# Edits at the interface between a minibinder and pyridoxamine 5'-phosphate oxidase

The starting design is a 66-residue minibinder that rests a strand, a loop and a helix against its target, pyridoxamine 5'-phosphate oxidase from Actinomycetota. All structures and binding changes described here are computed by a model, not measured.

Target sequence: MDPAPRSREARLADTRARLENDIDVWVATASSRGGAPGLVPLSFDWDGASILLATGRSTPAGRNLRETGDVRLALGGLRDVVMIDGSVVEAPLDSLPEERWDAYAVRTGWDPRAAGPDYAAYVVTPTVIQAWREYPEIADRTLMKDGRWLD

Starting design: MEEEEKSLIVIVRGERIKVRYIAGEKVYRVRVRYRGKDFEFEVEKNDYGDPLFYIKKKTRRILESS

Folding the sequences together gives this model.
Amino acid sequence: MDPAPRSREARLADTRARLENDIDVWVATASSRGGAPGLVPLSFDWDGASILLATGRSTPAGRNLRETGDVRLALGGLRDVVMIDGSVVEAPLDSLPEERWDAYAVRTGWDPRAAGPDYAAYVVTPTVIQAWREYPEIADRTLMKDGRWLD
Amino acid sequence: MEEEEKSLIVIVRGERIKVRYIAGEKVYRVRVRYRGKDFEFEVEKNDYGDPLFYIKKKTRRILESS
């Protein structure tokens, strides 16, 4: 017998806790040239509205993010899923506020600003967030739609 | 032809530490000085990630266990 699903309030709280406390995320990207999808881990920081990633502009992930402007992110595990669709803007590292990077560095344990111009920021604005723990939570999994939390 | 030495900052026990690395053919060679000691190690290249993700993780693990 499957356990009862979490309440929507609990799913919202658990999902926001992952955004506030996790430091690494799976980053799925589509190739602008066809071929296999990209899937790599990156560190991230959440400021309450957007997810900050940093990677090399010439990596497959950097190229895909810049060229498509779209991303799918996964937090949690295969049986405790958080899936985030978002729009993405590439920005030079030095174009973001210093306090944004200071928060990133405190969260993740490293500071990409010294990596030089080959690296860029990728600022993700979530549009859809879905979270579920196995079968009992599939039917009511959507927590954000059209960039708005469904409290 | 020699690759340019690059750097990144890691944070260990509240300290901002400059980490230097040079790309080789199959590895990155990483050098860092922490609390008076020099550390040198390699990080293998791979196709499935940002090299700095792995360099900063290994560096922090080594320094945190020192």
């Amino acid at each position: 017998m499957d356990p009862a699903p979490r309440s929507r309030e609990a799913r919202l709280a658990d999902t926001r806790a992952r955004l506030e406390n996790d430091i690494d995320v799976w980053v799925a990207t589509a190739s602008s040239r066809g071929g296999a999808p990209g899937l790599v881990p990156l560190s991230f920081d959440w400021d309450g509205a957007s997810i900050l990633l940093a990677t090399g502009r010439s990596t497959p992930a950097g190229r895909n993010l810049r060229e498509t402007g779209d991303v799918r992110l996964a937090l949690g595990g295969l049986r405790d899923v958080v899936m985030i669709d978002g729009s993405v803007v590439e920005a030079p590292l030095d174009s973001l506020p210093e306090e944004r990077w200071d928060a990133y560095a405190v969260r993740t344990g490293w500071d990409p600003r010294a990596a030089g111009p080959d690296y860029a920021a990728y600022v993700v604005t979530p549009t859809v967030i879905q979270a579920w723990r196995e079968y009992p939570e599939i039917a009511d999994r959507t927590l954000m739609k059209d960039g708005r939390w469904l409290d | 032809m020699e690759e340019e030495e690059k750097s990144l900052i890691v944070i260990v026990r509240g300290e901002r530490i400059k980490v230097r690395y040079i790309a080789g053919e199959k590895v990155y060679r990483v050098r860092v000085r922490y609390r008076g000691k020099d550390f040198e190690f390699e990080v293998e290249k791979n196709d499935y990630g940002d090299p700095l993700f792995y360099i900063k993780k290994k560096t922090r693990r080594i320094l945190e266990s020192s």

The binder's first strand pairs with a target loop through backbone hydrogen bonds, from Ile9 to target Asp111 and from Ile11 to target Gly109. Binder Lys6 and Arg16 form salt bridges with target Asp118 and Asp111, respectively. In the binder's loop, Asp50 hydrogen-bonds to target Thr55, Tyr119 and the backbone of Gly56. Along the binder's helix, Leu52 lies against target Trp110 and Tyr119, Phe53 covers target Asp24, Pro41 and Leu42, and Lys56 and Arg60 add polar contacts.

Each round is compared with the parent sequence, meaning the best design so far, and its edits are carried forward only if predicted binding improves.

## The helix and the margins of the interface

In round 1, p.Tyr54Asp with p.Lys57Glu is predicted to be strongly unfavorable for binding. Binder Tyr54 grazes target Pro41, whereas aspartate finds no steady partner. Binder Lys57 lies near target Asp24, so glutamate brings like charges together. Repulsion plausibly contributes, although the edits are not tested separately.

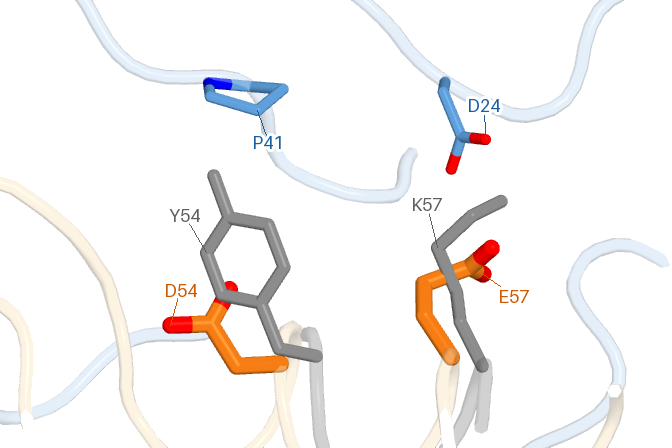
Edits p.Lys57Glu and p.Tyr54Asp near target Asp24 and Pro41, with old side chains in gray, new ones in orange and target residues in blue. The close-ups each come from a single predicted structure, whose polar contacts are dashed; the discussion ignores those that don't recur across predictions.

Round 2 evaluates p.Ser7Glu and p.Tyr48Asp, which together help predicted binding. Binder position 7 skims target Ala114 and Ala115 before and after, while position 48 trades faint contact with target Leu39, Val40 and Pro41 for faint contact with target Val40 and Pro60. These marginal contacts do not explain the gain. Both edits enter the parent sequence.

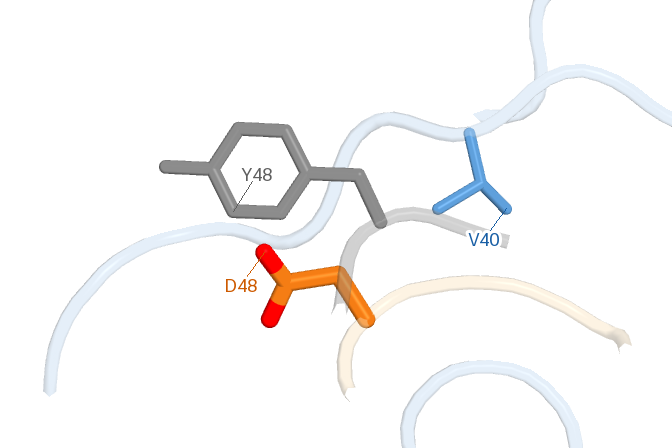
Edit p.Tyr48Asp beside target Val40.

Following p.Ile9His and p.Phe53Asn in round 3, modelled affinity falls sharply relative to the parent sequence. The variant cannot be placed reliably on the target, so its contacts are unknown. In the parent, Ile9 rests on target Asp111 and Phe53 on the patch around target Pro41 and Leu42. Making both more polar probably sacrifices nonpolar packing in strand and helix at once.

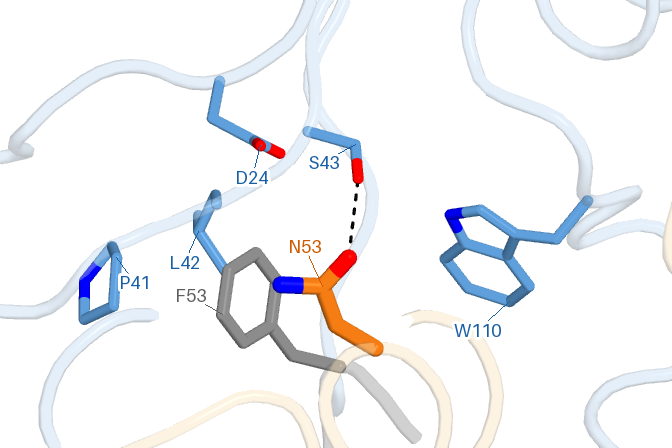
Edit p.Phe53Asn with target Asp24, Pro41, Leu42, Ser43 and Trp110.

For the binder carrying p.Lys6Asn and p.Leu52His in round 4, computed association is disfavored. Binder Asn6 loses the lysine's light contact with target Asp118. Binder His52 still lies against target Trp110 and Tyr119 and adds a hydrogen bond to the latter, but this aromatic surface may prefer a nonpolar partner. Other contacts also shift, including loss of a salt bridge that the parent's Lys57 makes with target Asp24.

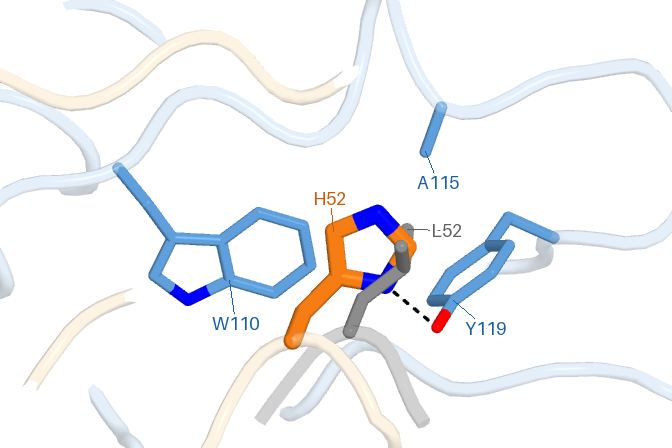
Edit p.Leu52His among target Trp110, Ala115 and Tyr119.

Round 5 pairs p.Lys6Tyr with p.Asp47Ile, and the direction of predicted binding is downward. Binder Tyr6 settles on target Gly116 and Pro117 in place of the lysine's approach to Asp118, and binder Ile47 loses a slight contact with target Pro60. The new packing may not repay the removal of a positive charge near an acidic residue, or the exposure of a hydrophobic side chain.

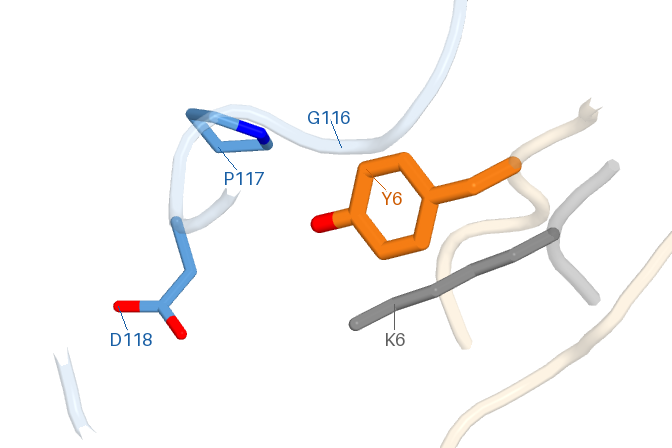
Edit p.Lys6Tyr beside target Gly116, Pro117 and Asp118.

## The loop and the adjoining helix

As for p.Pro51Glu and p.Tyr54Ile in round 6, the binder is expected to bind far worse, and no reliable pose emerges. The parent's Pro51 and Tyr54 only brush target Tyr119 and Pro41, respectively, so lost contacts explain little. Proline often suits the start of a helix, and here it may help position the neighboring binder residue Asp50.

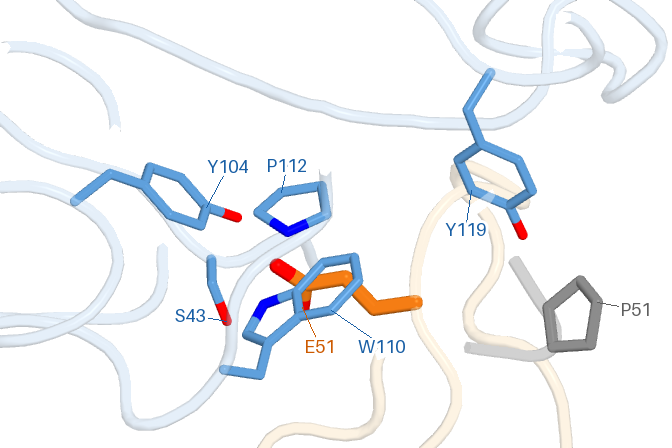
Edit p.Pro51Glu, laid onto the parent's pose, near target Trp110, Pro112 and Tyr119.

In round 7, p.Asp50Lys with p.Phe53Met is highly unfavorable for modelled binding and leaves the pose uncertain. Lysine is longer than aspartate and oppositely charged, so it is unlikely to reproduce the hydrogen bonds to target Thr55, Gly56 and Tyr119. Methionine also removes the ring that covers target Pro41 and Leu42, and either change could be responsible.

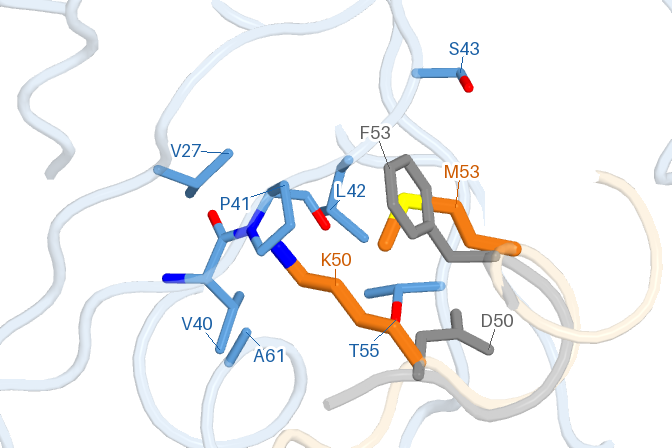
Edits p.Asp50Lys and p.Phe53Met, laid onto the parent's pose, with target Val40, Pro41, Leu42 and Thr55.

Round 8 tests p.Gly49Ala and p.Lys56Thr, which help computed binding. Binder Ala49 keeps the glycine's light contact with target Val40 but not with Thr59. Binder Thr56 stays against target Trp110 while giving up the lysine's hydrogen bond to target Ser43, and binder Arg60 loses its hydrogen bond to target Gly109. These losses do not account for the gain, though a stiffer loop or a less flexible side chain might. Both edits are carried forward.

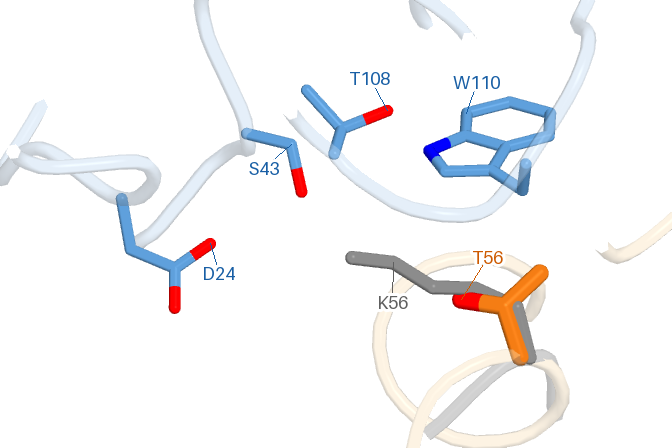
Edit p.Lys56Thr with target Asp24, Ser43, Thr108 and Trp110.

After p.Lys6Tyr and p.Arg60Pro in round 9, predicted affinity decreases greatly. Binder Tyr6 merely skims target Ala115 and Gly116 instead of Asp118, and the proline loses the arginine's packing against target Gly109. Binder Asp50 also loses its hydrogen bond to target Gly56. Proline lacks a backbone amide hydrogen and may distort the helix this far along it.

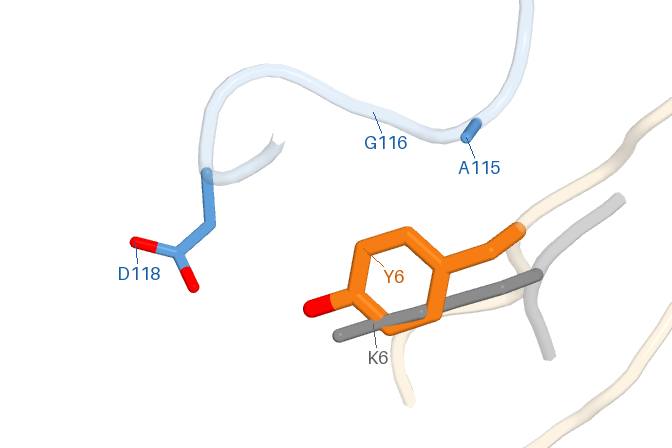
Edit p.Lys6Tyr near target Ala115, Gly116 and Asp118.

For the binder carrying p.Ile9Trp, p.Asp50Tyr and p.Pro51Val in round 10, modelled association is heavily disfavored, with no dependable pose. The parent's Asp50 fits among target Thr55, Thr59 and Tyr119, where a bulky ring probably cannot take over its hydrogen bonds. Enlarging binder residue 9 and removing the proline may add to the cost.

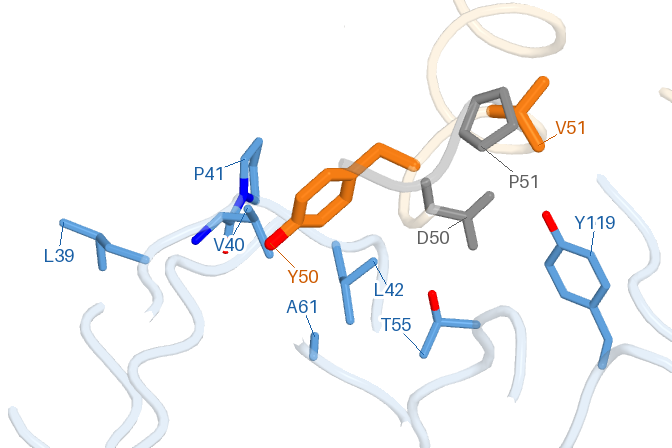
Edits p.Asp50Tyr and p.Pro51Val, laid onto the parent's pose, with target Val40, Leu42, Thr55 and Tyr119.

## The strand edge and the surface around target Trp110

Round 11 combines p.Met1Asn, p.Ile9Val and p.Asp47Pro, and predicted binding shows no clear movement. Binder Val9 keeps the backbone hydrogen bond and packing with target Asp111, though it no longer packs against target Ala114. Binder position 1 still has no steady contact, and position 47 still grazes target Pro60. The edits appear tolerated, but the parent sequence is unchanged.

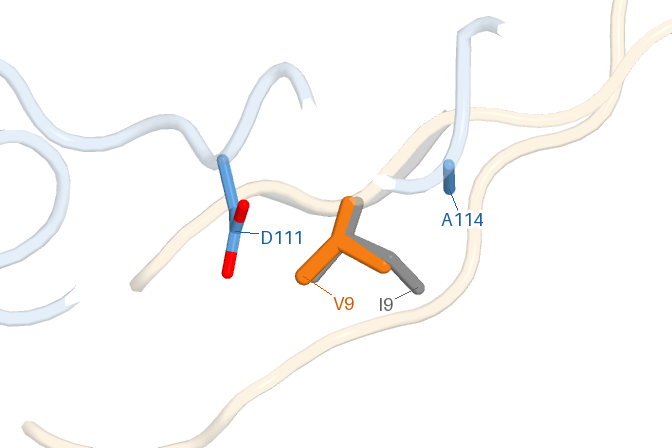
Edit p.Ile9Val beside target Asp111 and Ala114.

With p.Glu7Leu, p.Ile9Met and p.Asp50Tyr in round 12, the binder ends up binding far worse in the model and cannot be positioned with confidence. The parent's Glu7 is peripheral, but its Ile9 pairs with target Asp111 and its Asp50 bonds to the site around target Thr55. A large loss again accompanies replacement of the aspartate, suggesting an anchoring role, although other edits are present each time.

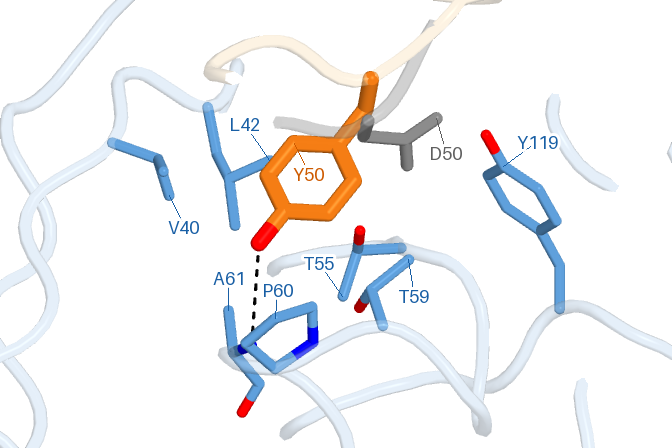
Edit p.Asp50Tyr among target Leu42, Thr55, Thr59 and Tyr119.

In round 13, the combination of p.Ile9Val, p.Arg16Lys and p.Ala49Leu is unfavorable for predicted binding. Binder Val9 preserves the strand pairing, and Leu49, like alanine, only brushes target Val40. Binder Lys16 escapes the arginine's proximity to the like-charged target Arg113 but loses its salt bridge to target Asp111. Since valine is tolerated in round 11, lysine's shorter reach is a reasonable suspect, though the leucine cannot be excluded.

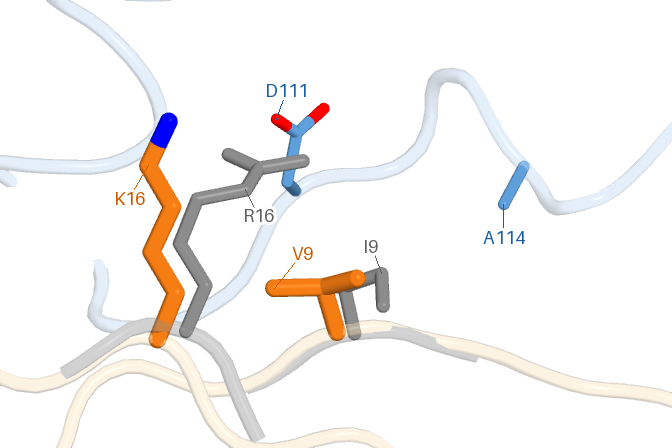
Edits p.Ile9Val and p.Arg16Lys with target Asp111 and Ala114.

Round 14 examines p.Ile9Tyr, p.Asp48Ser and p.Thr56Phe, which hurt computed binding. Binder Tyr9 retains the backbone hydrogen bond to target Asp111 but stops packing against that residue. Binder Ser48 loses a faint contact with target Pro60, and Phe56 meets target Trp110 as threonine does. The larger rings find no new partners, so their bulk may bring little benefit.

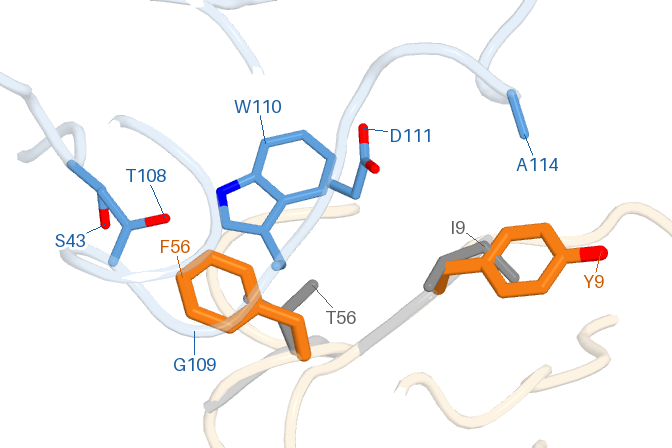
Edits p.Ile9Tyr and p.Thr56Phe with target Trp110, Asp111 and Ala114.

Following p.Leu8Phe, p.Ile9Val and p.Asp47Pro in round 15, predicted affinity increases. Whereas binder Leu8 just reaches target Ala114, Phe8 lies against target Trp110 and Ala115. Binder Val9 and Pro47 keep their predecessors' contacts. Both also appear in the neutral round 11, there alongside p.Met1Asn, so the new aromatic packing is the likeliest source of the gain. All three edits join the parent sequence.

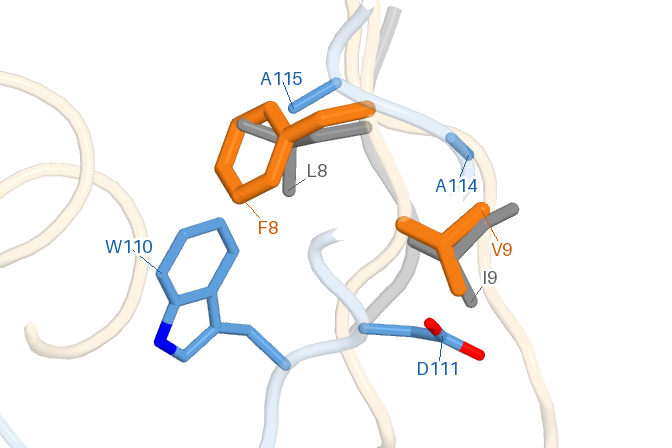
Edits p.Ile9Val and p.Leu8Phe with target Trp110, Asp111, Ala114 and Ala115.

For the binder carrying p.Val9Arg and p.Ile11Gln in round 16, modelled association is disfavored. The backbone hydrogen bonds persist, binder Gln11 still rests on target Ala105 and Gly109, and binder Arg16 gains a salt bridge to target Asp102. Binder Arg9, however, loses the valine's packing against target Asp111 and Ala114. Both edits remove β-branched side chains, which favor strand geometry and may steady this edge.

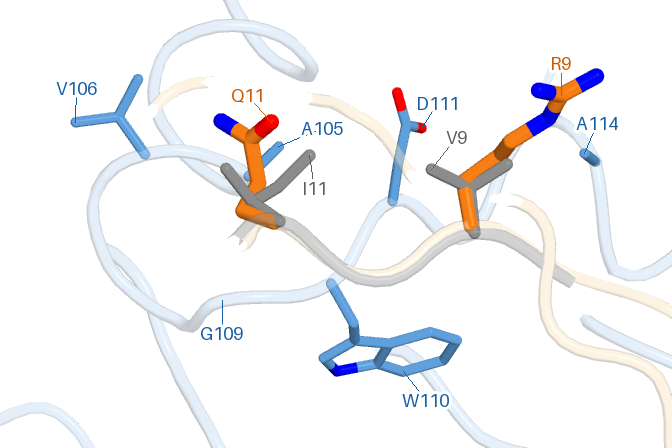
Edits p.Ile11Gln and p.Val9Arg with target Ala105, Gly109, Asp111 and Ala114.

Round 17 introduces p.Leu52Lys and p.Arg60Glu, and predicted binding moves steeply downward. Binder Lys52 keeps the contacts with target Trp110 and Tyr119, adds Ala115 and hydrogen-bonds to the tyrosine, yet burying a charge here is probably costly. Binder Glu60 only grazes target Thr108 and Gly109, whereas arginine packs against the latter. Binder Thr56 also leaves target Trp110, and a salt bridge from binder Lys6 to target Asp118 is lost.

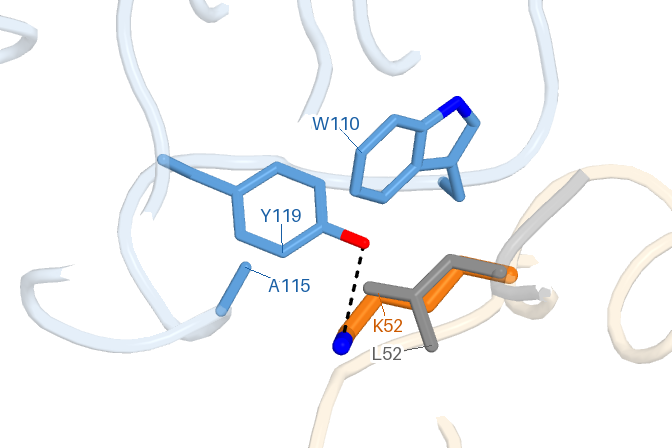
Edit p.Leu52Lys among target Trp110, Ala115 and Tyr119.

## The assembled interface

The best design overall comes from round 15 and carries p.Ser7Glu, p.Leu8Phe, p.Ile9Val, p.Asp47Pro, p.Tyr48Asp, p.Gly49Ala and p.Lys56Thr. It is predicted to bind far better than the starting design, and its interface is modelled with confidence.

Final design: MEEEEKEFVVIVRGERIKVRYIAGEKVYRVRVRYRGKDFEFEVEKNPDADPLFYITKKTRRILESS

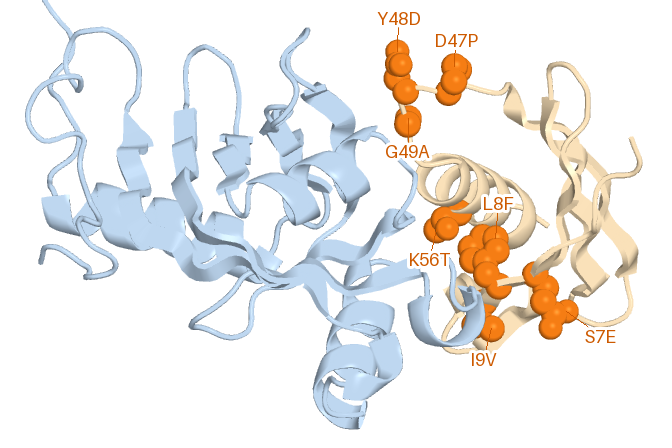
The whole final complex, with the target in pale blue, the binder in pale orange and side chains that differ from the start as orange spheres.

Because every round changes several residues, preferences at single positions remain inferences. The predictions favor a binder strand paired with target Gly109 and Asp111, with β-branched nonpolar residues at positions 9 and 11 and phenylalanine at position 8 against target Trp110. They also favor keeping binder Lys6 and Arg16 opposite target Asp118 and Asp111.

In the binder's loop and helix, they favor a short, acidic Asp50 bonded to target Thr55, Gly56 and Tyr119, followed by Pro51, a nonpolar Leu52 and an aromatic Phe53. A compact Thr56 beside target Trp110, a positive Lys57 opposite target Asp24 and Arg60 against target Gly109 complete the binder's face.

The predictions argue against bulky or positive residues at binder position 50, polar ones at 52 and 53, large ones at 9, an acid facing target Asp24, and proline or glutamate at binder position 60. They give little reason to trade nonpolar packing for an extra hydrogen bond or salt bridge.